Nanobody mutations at a strand and helix site on RelE/StbE

An isoleucine on an exposed strand marked the site studied here, offering both its backbone for hydrogen bonding and its side chain for hydrophobic contact. It belonged to the mRNA interferase RelE/StbE from Bacillota, and the binder was a nanobody. All structures were predicted, and every effect on binding reflected a model's assessment of the interface, not a measurement.

Target sequence: MKKTHKIIIEKKAAKFLASQPPEQQKRLARAISQLPEGNVIPLKGYKSLYRLRVGDYRIIFTIKENELLILVLSIGNRGDVYKKL

Starting nanobody: QVQLQESGGGLVQAGGSLRVSCAASGRALSEYSVAWFRQAPGKEREFLAAMYGKGITHYGDSVRGRFTISRDYAKNSVDLQLDGLRPEDTAVYYCAAGGPGRFGFGDYQYAYWGQGTQVTVSS

A model of the two together, with the target as the first chain:
């Protein structure tokens, strides 16, 4: 049985997504829509932050399990995604 | 290639709720990024909310927590639930659609527009 989280992208992540080429927007959107599945690891030192890797992209998100909600906080390339945490 | 029609506008008291709906003909809205904007007299068009792909959503700061965007696949519509309405929410509400990879906050990023539905909130 597949559980589906509601996914909200926050302003910073939405701006990055909108700035990407159309093919990358589709690729990123597909990967985000499958969260929390994918190449995901918890971020060390943070209780509820996770990173999804999609090629050279990194997607920082948090999960609110009691609401079945994922908030996508930041999207960026490799090291850039961490600069504004 | 897609034609959009908004409905559900009307007159409501402050604190009340309305649901506006954006129905499409020609193509499935699930193939598009869909956004809601509004425009009050004398003001610039304001981004309210967008849905990209199968349910990734984003909300403008002024409506976060009060408005909820959702997709109804059976009706081929994208709806905006307007809760906690205030007189300053009075505007024409527009639905807009862009193709894959056309997500954004600016009206210039959306190719297809409905004619709008009037929402009036009395004090």
């Amino acid at each position: 049985m597949k559980k589906t989280h509601k996914i909200i992208i926050e302003k910073k992540a939405a701006k990055f997504l909108a700035s990407q080429p159309p093919e990358q927007q589709k690729r990123l959107a597909r990967a985000i829509s499958q969260l929390p599945e994918g190449n995901v690891i918890p971020l060390k030192g943070y209780k509820s932050l996770y990173r999804l890797r999609v090629g050279d992209y990194r997607i920082i998100f948090t999960i609110k399990e009691n609401e079945l909600l994922i908030l996508v906080l930041s999207i960026g390339n490799r090291g850039d995604v961490y600069k504004k945490l | 290639q897609v034609q959009l029609q908004e409905s559900g506008g009307g007159l409501v008291q402050a604190g009340g709720s309305l649901r506006v709906s954006c129905a499409a003909s020609g193509r499935a809205l699930s193939e598009y990024s869909v956004a809601w904007f509004r425009q009050a007299p004398g003001k610039e068009r304001e981004f309210l909310a967008a849905m990209y792909g199968k349910g990734i959503t984003h909300y403008g700061d002024s409506v976060r927590g009060r408005f909820t965007i959702s997709r109804d696949y059976a009706k081929n519509s994208v709806d905006l639930q307007l809760d906690g309405l205030r007189p300053e929410d009075t505007a024409v509400y527009y639905c807009a659609a862009g193709g894959p990879g056309r997500f954004g906050f600016g009206d210039y990023q959306y190719a297809y527009w409905g004619q709008g539905t009037q929402v009036t909130v009395s004090s």

Residues were numbered sequentially along each chain, without an antibody numbering scheme. In the starting model, T57 of the nanobody's CDR2 paired its backbone with target I7 and I9. Beside it, I56 lay against target I7, I9, A29 and I32, while CDR3 reached the helical part of the site. Framework residues D61 and R64 formed salt bridges with target K11 and E10, respectively. Each mutant was made from the running best and compared with it, and all mutations were in the nanobody.

The first mutant, P100N with G101T, gave a large predicted loss. P100 had rested against target K26, and the G101 backbone had hydrogen-bonded to target Q25. The mutant could not be placed reliably on the target. Replacing both proline and glycine may have reshaped CDR3, but their effects could not be separated.

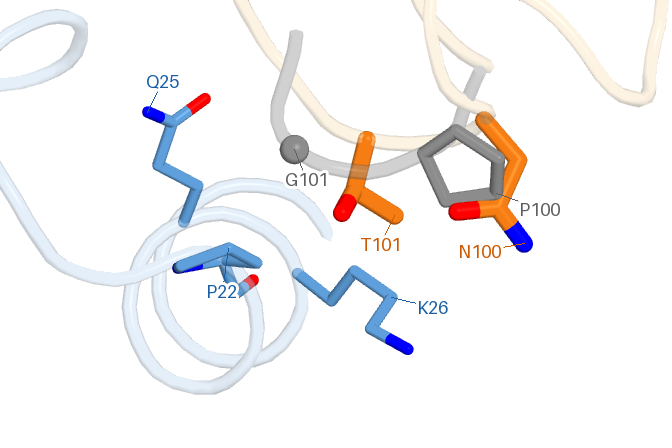
G101T and P100N, overlaid on the earlier pose near target P22, Q25 and K26, with old side chains gray, new ones orange and target residues blue. Each close-up shows one of several predicted models, with close polar atoms joined by dashes; the text follows the consensus of the predictions, so the two can differ.

Y52G with G101Y also ranked far lower and yielded no dependable binding arrangement. The Y52 ring had covered target Q25 and A29. Glycine removed that ring, while tyrosine added bulk where G101 had approached Q25, and either change could have been responsible.

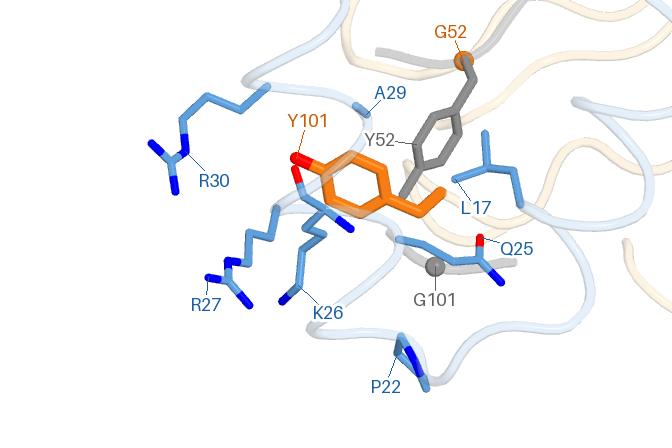
G101Y and Y52G, overlaid on the earlier pose, with target residues including Q25, K26, A29 and R30.

When Y52G was paired with F105D, computed binding again fell steeply. F105 had lain against target A14 and K15. Aspartate might in principle pair with the lysine, but it offers little nonpolar surface for the alanine. With both rings gone, the model found no convincing placement.

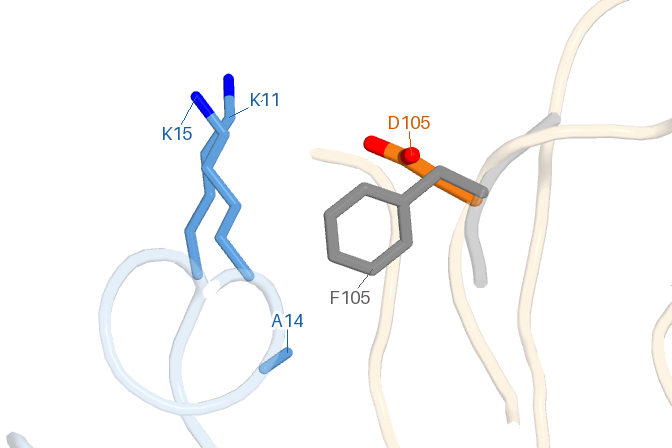
F105D, overlaid on the earlier pose beside target K11, A14 and K15.

With Y52F and F105T, the modelled interface deteriorated severely, leaving the complex unresolved. Phenylalanine retained the ring that had met target Q25 and A29, whereas threonine was much smaller than the ring beside A14 and K15. The latter was the more drastic change, although a role for the Y52 hydroxyl could not be excluded.

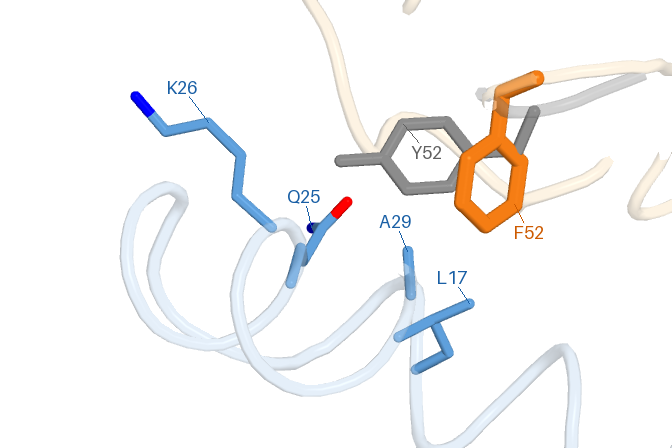
Y52F, overlaid on the earlier pose near target L17, Q25, K26 and A29.

The single mutation G53A produced a large predicted loss. G53 had made no lasting contact with the target, yet the alanine mutant had no reliable position on it. Contacts did not explain this, and CDR2 may have needed a conformation or tight fit that only glycine allowed. The starting nanobody was still the running best.

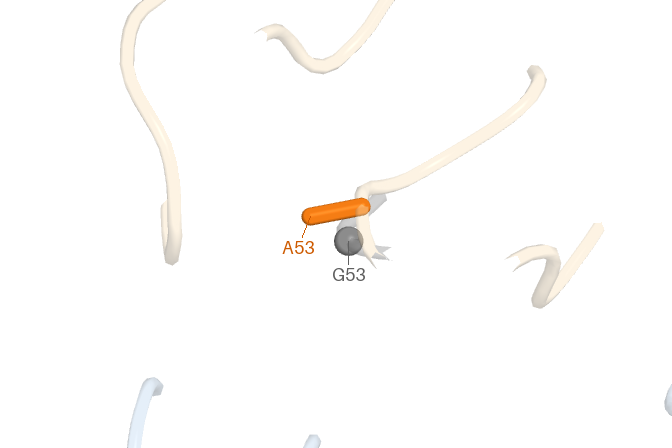
G53A, with no target residue close enough to be drawn.

G55D with T57I brought a predicted gain. G55 had only grazed target I7, whereas D55 hydrogen-bonded to target S33. I57 gave up threonine's side-chain hydrogen bond to the I7 backbone, but kept the backbone pairing with I7 and I9 and added contact with target K6 and I8. Isoleucine suits strands and plausibly covered these side chains better, though the credit could not be divided. Although P100 lost contact with target K26, both mutations entered the running best.

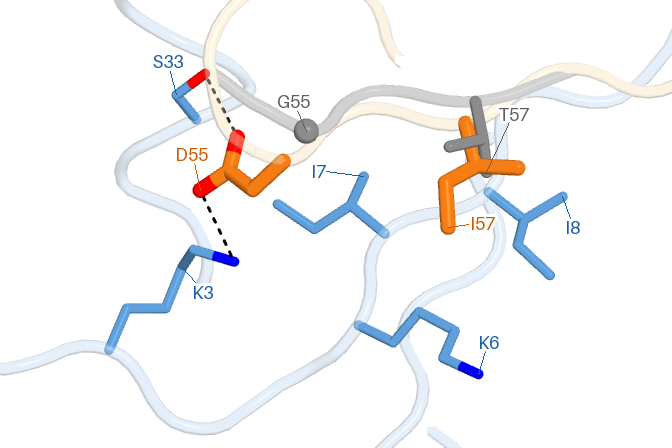
T57I and G55D with target K3, K6, I7, I8 and S33.

The modelled interaction became far weaker with I57D and G101D, and the mutant was set aside. I57 had secured the strand pairing, while G101 now only brushed target P22, Q25 and K26. No trustworthy complex emerged. Aspartate is a poor strand former and a poor neighbor for target I8, which may have outweighed any attraction to the nearby lysines.

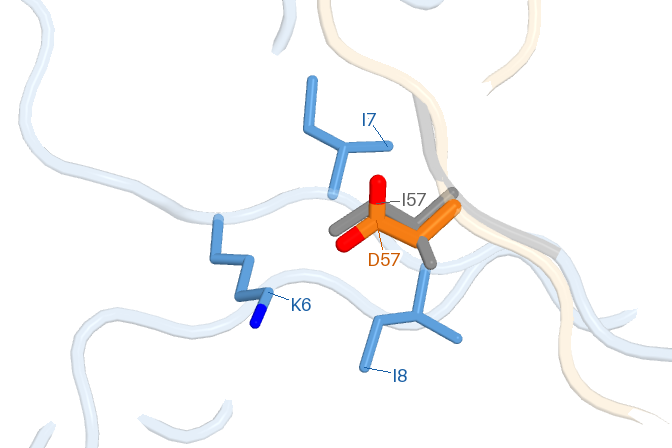
I57D beside target K6, I7 and I8.

H58Y with G101Y ranked higher. H58 had hydrogen-bonded to the backbone of target I9 and touched K11 and A14. Y58 lacked that bond but spread across I9, E10, K11 and A14. Y101 reached target K26, A29 and R30, where a ring could lie along the alanine and the nonpolar stems of the basic residues. Nanobody R102 also gained contact with target P22. Both mutations were carried forward, showing that the earlier result with Y52G had not ruled out tyrosine at position 101.

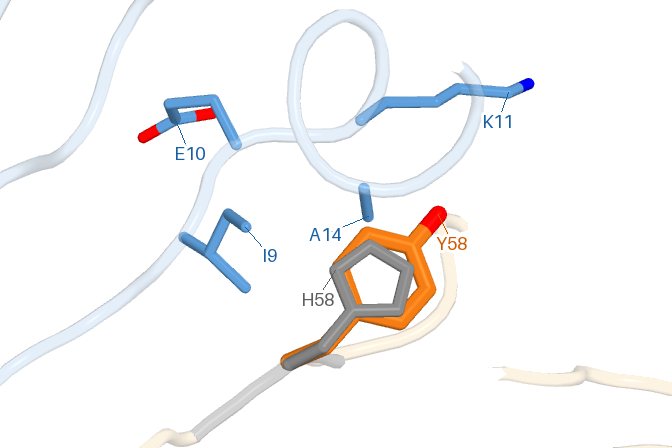
H58Y against target I9, E10, K11 and A14.

F105W left computed binding about the same. Tryptophan preserved the contacts with target A14 and K15 and extended to A18, while R102 lost its contact with target P22. The helix evidently accommodated a larger ring without rewarding it, and F105 was retained.

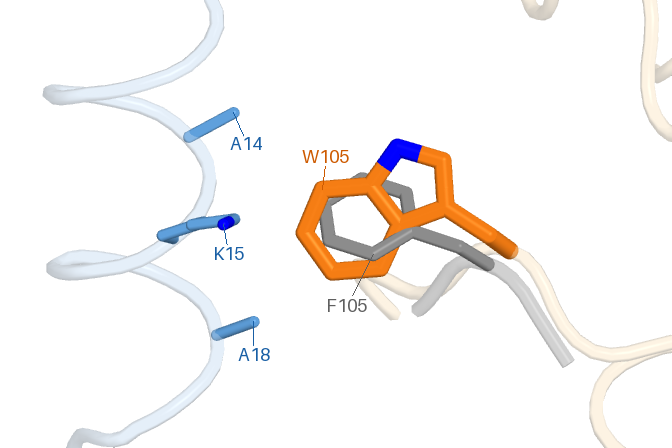
F105W beside target A14, K15 and A18.

With K54G, the modelled interface improved. K54 had made no persistent target contact, and G54 only skimmed target S33. Elsewhere, Y59 regained contact with target I8, while D55 lost its hydrogen bond and contact with S33. Glycine may have let CDR2 turn more comfortably, and the D55 bond appeared dispensable. This mutant became the running best.

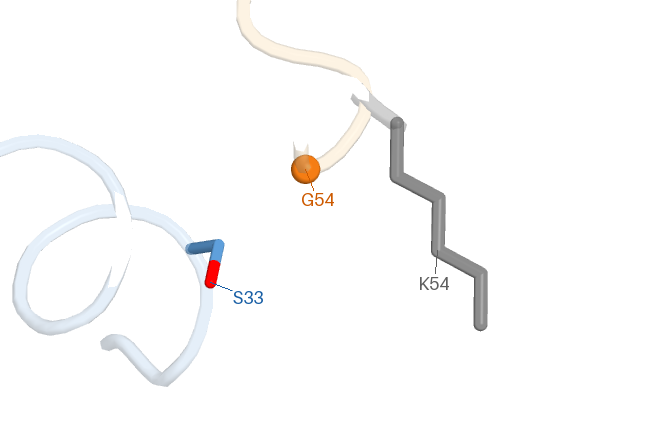
K54G near target S33.

Combining D55Y with R102L sent computed binding sharply down. D55 had only lightly met target I7, and Y55 reached target K3 instead. R102 had rested on target P22, but leucine found no stable contact. Both mutations replaced a charged side chain with a more hydrophobic one, though these small contact changes hardly explained the size of the loss. Neither was kept.

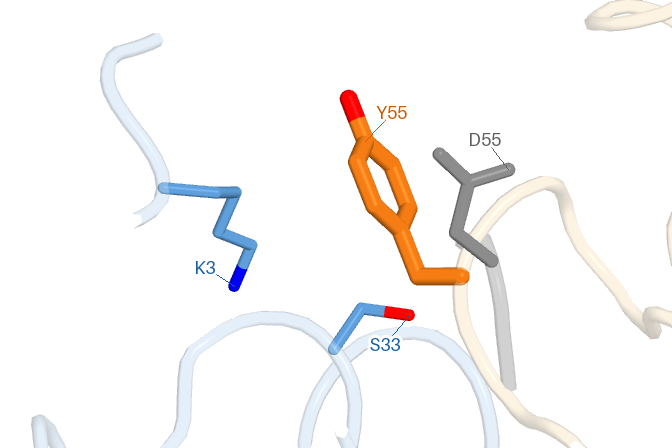
D55Y with target K3 and S33.

G54A gave a predicted loss and was discarded. The faint contact with target S33 disappeared. Since both alanine and lysine ranked below glycine here, removal of the positive charge was unlikely to be the whole reason for the earlier gain. Backbone freedom or a lack of room for any side chain fitted the results better.

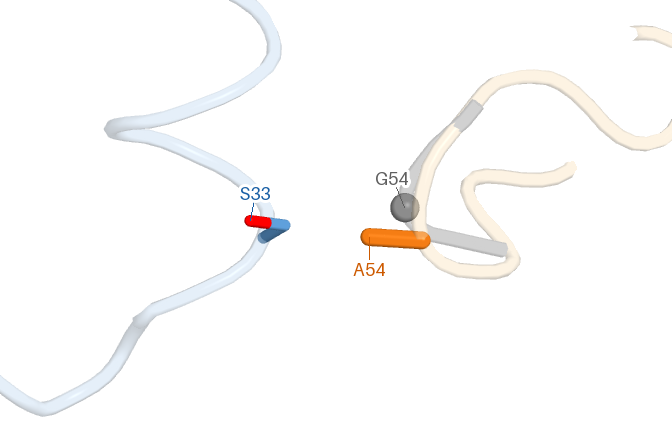
G54A near target S33.

Y58Q ranked about level with the running best. Glutamine kept contact with target I9 and A14 but not E10 or K11. Nanobody D61, F103 and F105 also lost side-chain packing with target K11, Q25 and A14, respectively. Y58 stayed, but its ring seemed unnecessary, hinting that G101Y had supplied much of their joint gain.

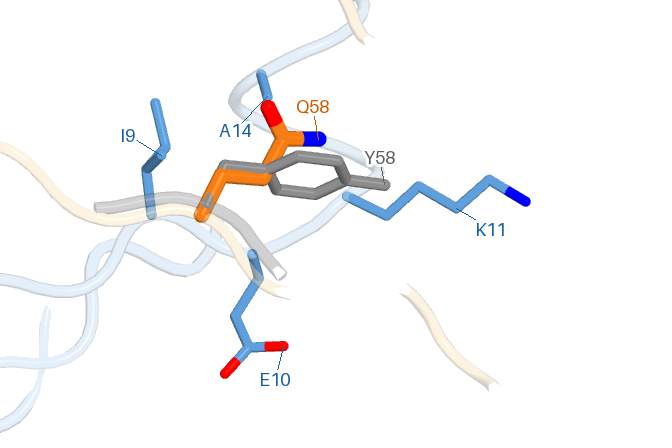
Y58Q with target I9, E10, K11 and A14.

Y101W made no appreciable difference to the modelled interaction. In the running best, Y101 lay against target K26 and A29. Tryptophan covered these and R30, and nanobody I56 gained contact with target S33. The larger aromatic surface seemed to serve equally well, so tyrosine remained.

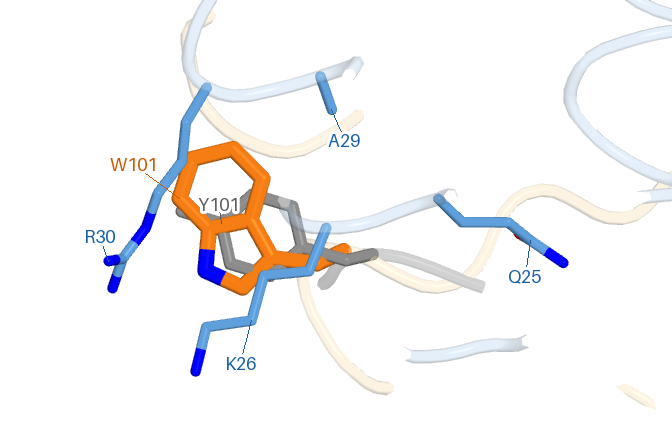
Y101W with target Q25, K26, A29 and R30.

Y59K with Y101N caused a large predicted loss and was not adopted. Y59 had contacted target I8, and Y101 had covered K26 and A29. The mutant settled into no credible arrangement. Exchanging rings for charged or small polar side chains probably undermined packing at the strand, the helix or both.

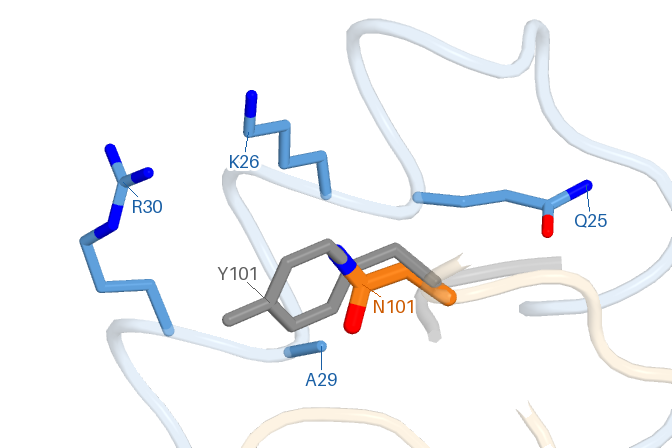
Y101N near target Q25, K26, A29 and R30.

For Y101I, computed binding went down, and tyrosine was again retained. Isoleucine still touched target K26 but no longer reached A29. Hydrophobicity alone therefore seemed insufficient, since a short branched side chain could not span the helix as tyrosine and tryptophan did.

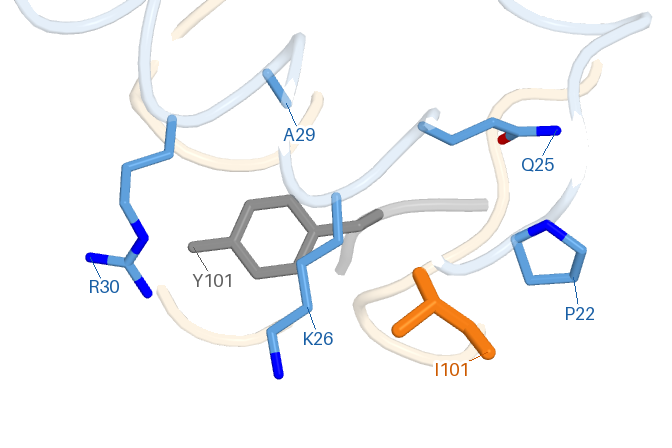
Y101I with target P22, Q25, K26, A29 and R30.

I57T with Y101F ranked lower. T57 kept the backbone pairing and restored the side-chain hydrogen bond to target I7, but gave up contact with K6 and I8. F101 still covered target K26 and A29 and also reached R30. The lost strand packing was thus the more visible explanation, although the missing tyrosine hydroxyl might also have mattered.

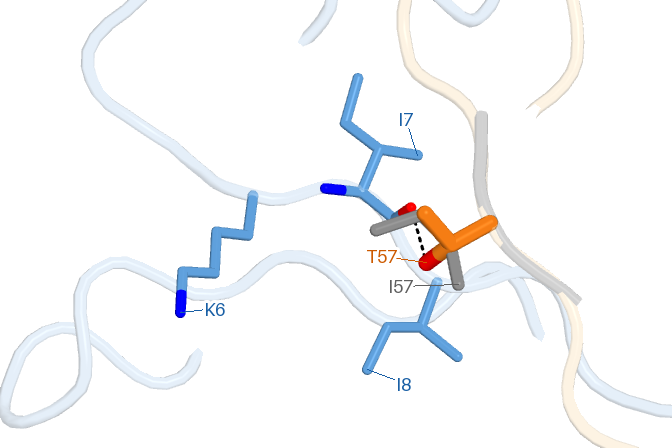
I57T beside target K6, I7 and I8.

The best design overall carried K54G, G55D, T57I, H58Y and G101Y. It ranked far above the starting nanobody, and its interface was predicted with confidence.

Final nanobody: QVQLQESGGGLVQAGGSLRVSCAASGRALSEYSVAWFRQAPGKEREFLAAMYGGDIIYYGDSVRGRFTISRDYAKNSVDLQLDGLRPEDTAVYYCAAGGPYRFGFGDYQYAYWGQGTQVTVSS

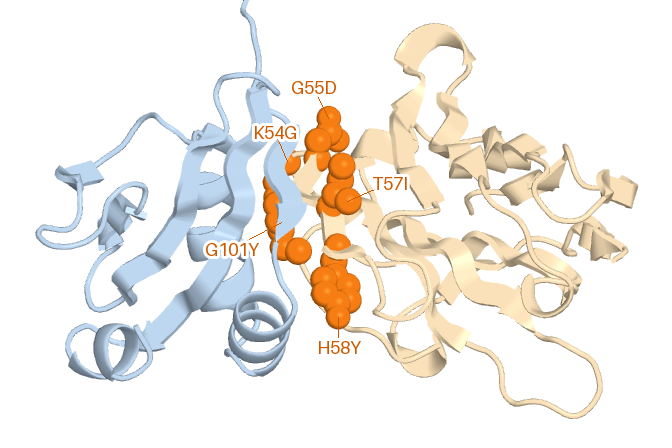
The final complex, with the target pale blue, the nanobody pale orange and side chains that differ from the start shown as orange spheres.

The predictions favored a binder that paired its backbone with target I7 and I9 and surrounded that pairing with nonpolar contacts. Nanobody I56 lay between the strand and target A29 and I32, I57 covered K6 and I8, and Y59 also met I8. Position 58 accepted tyrosine or glutamine against target I9 and A14. The salt bridges from D61 to target K11 and from R64 to target E10 persisted, though they were never tested by mutation.

On the helices, the models favored broad rings: tyrosine or tryptophan at position 101 over target K26 and A29, and phenylalanine or tryptophan at 105 over A14 and K15. F103, never mutated, contacted target L17, A18, Q25 and A29 and hydrogen-bonded to Q25 through its backbone, while R102 met P22. The clearest things to avoid were side chains at positions 53 and 54, where glycine was preferred, and a short branched residue at 101. On the less certain evidence of paired mutations, the predictions also argued against altering Y52, introducing D55Y with R102L, or placing small polar or charged residues at 57, 59, 101 and 105.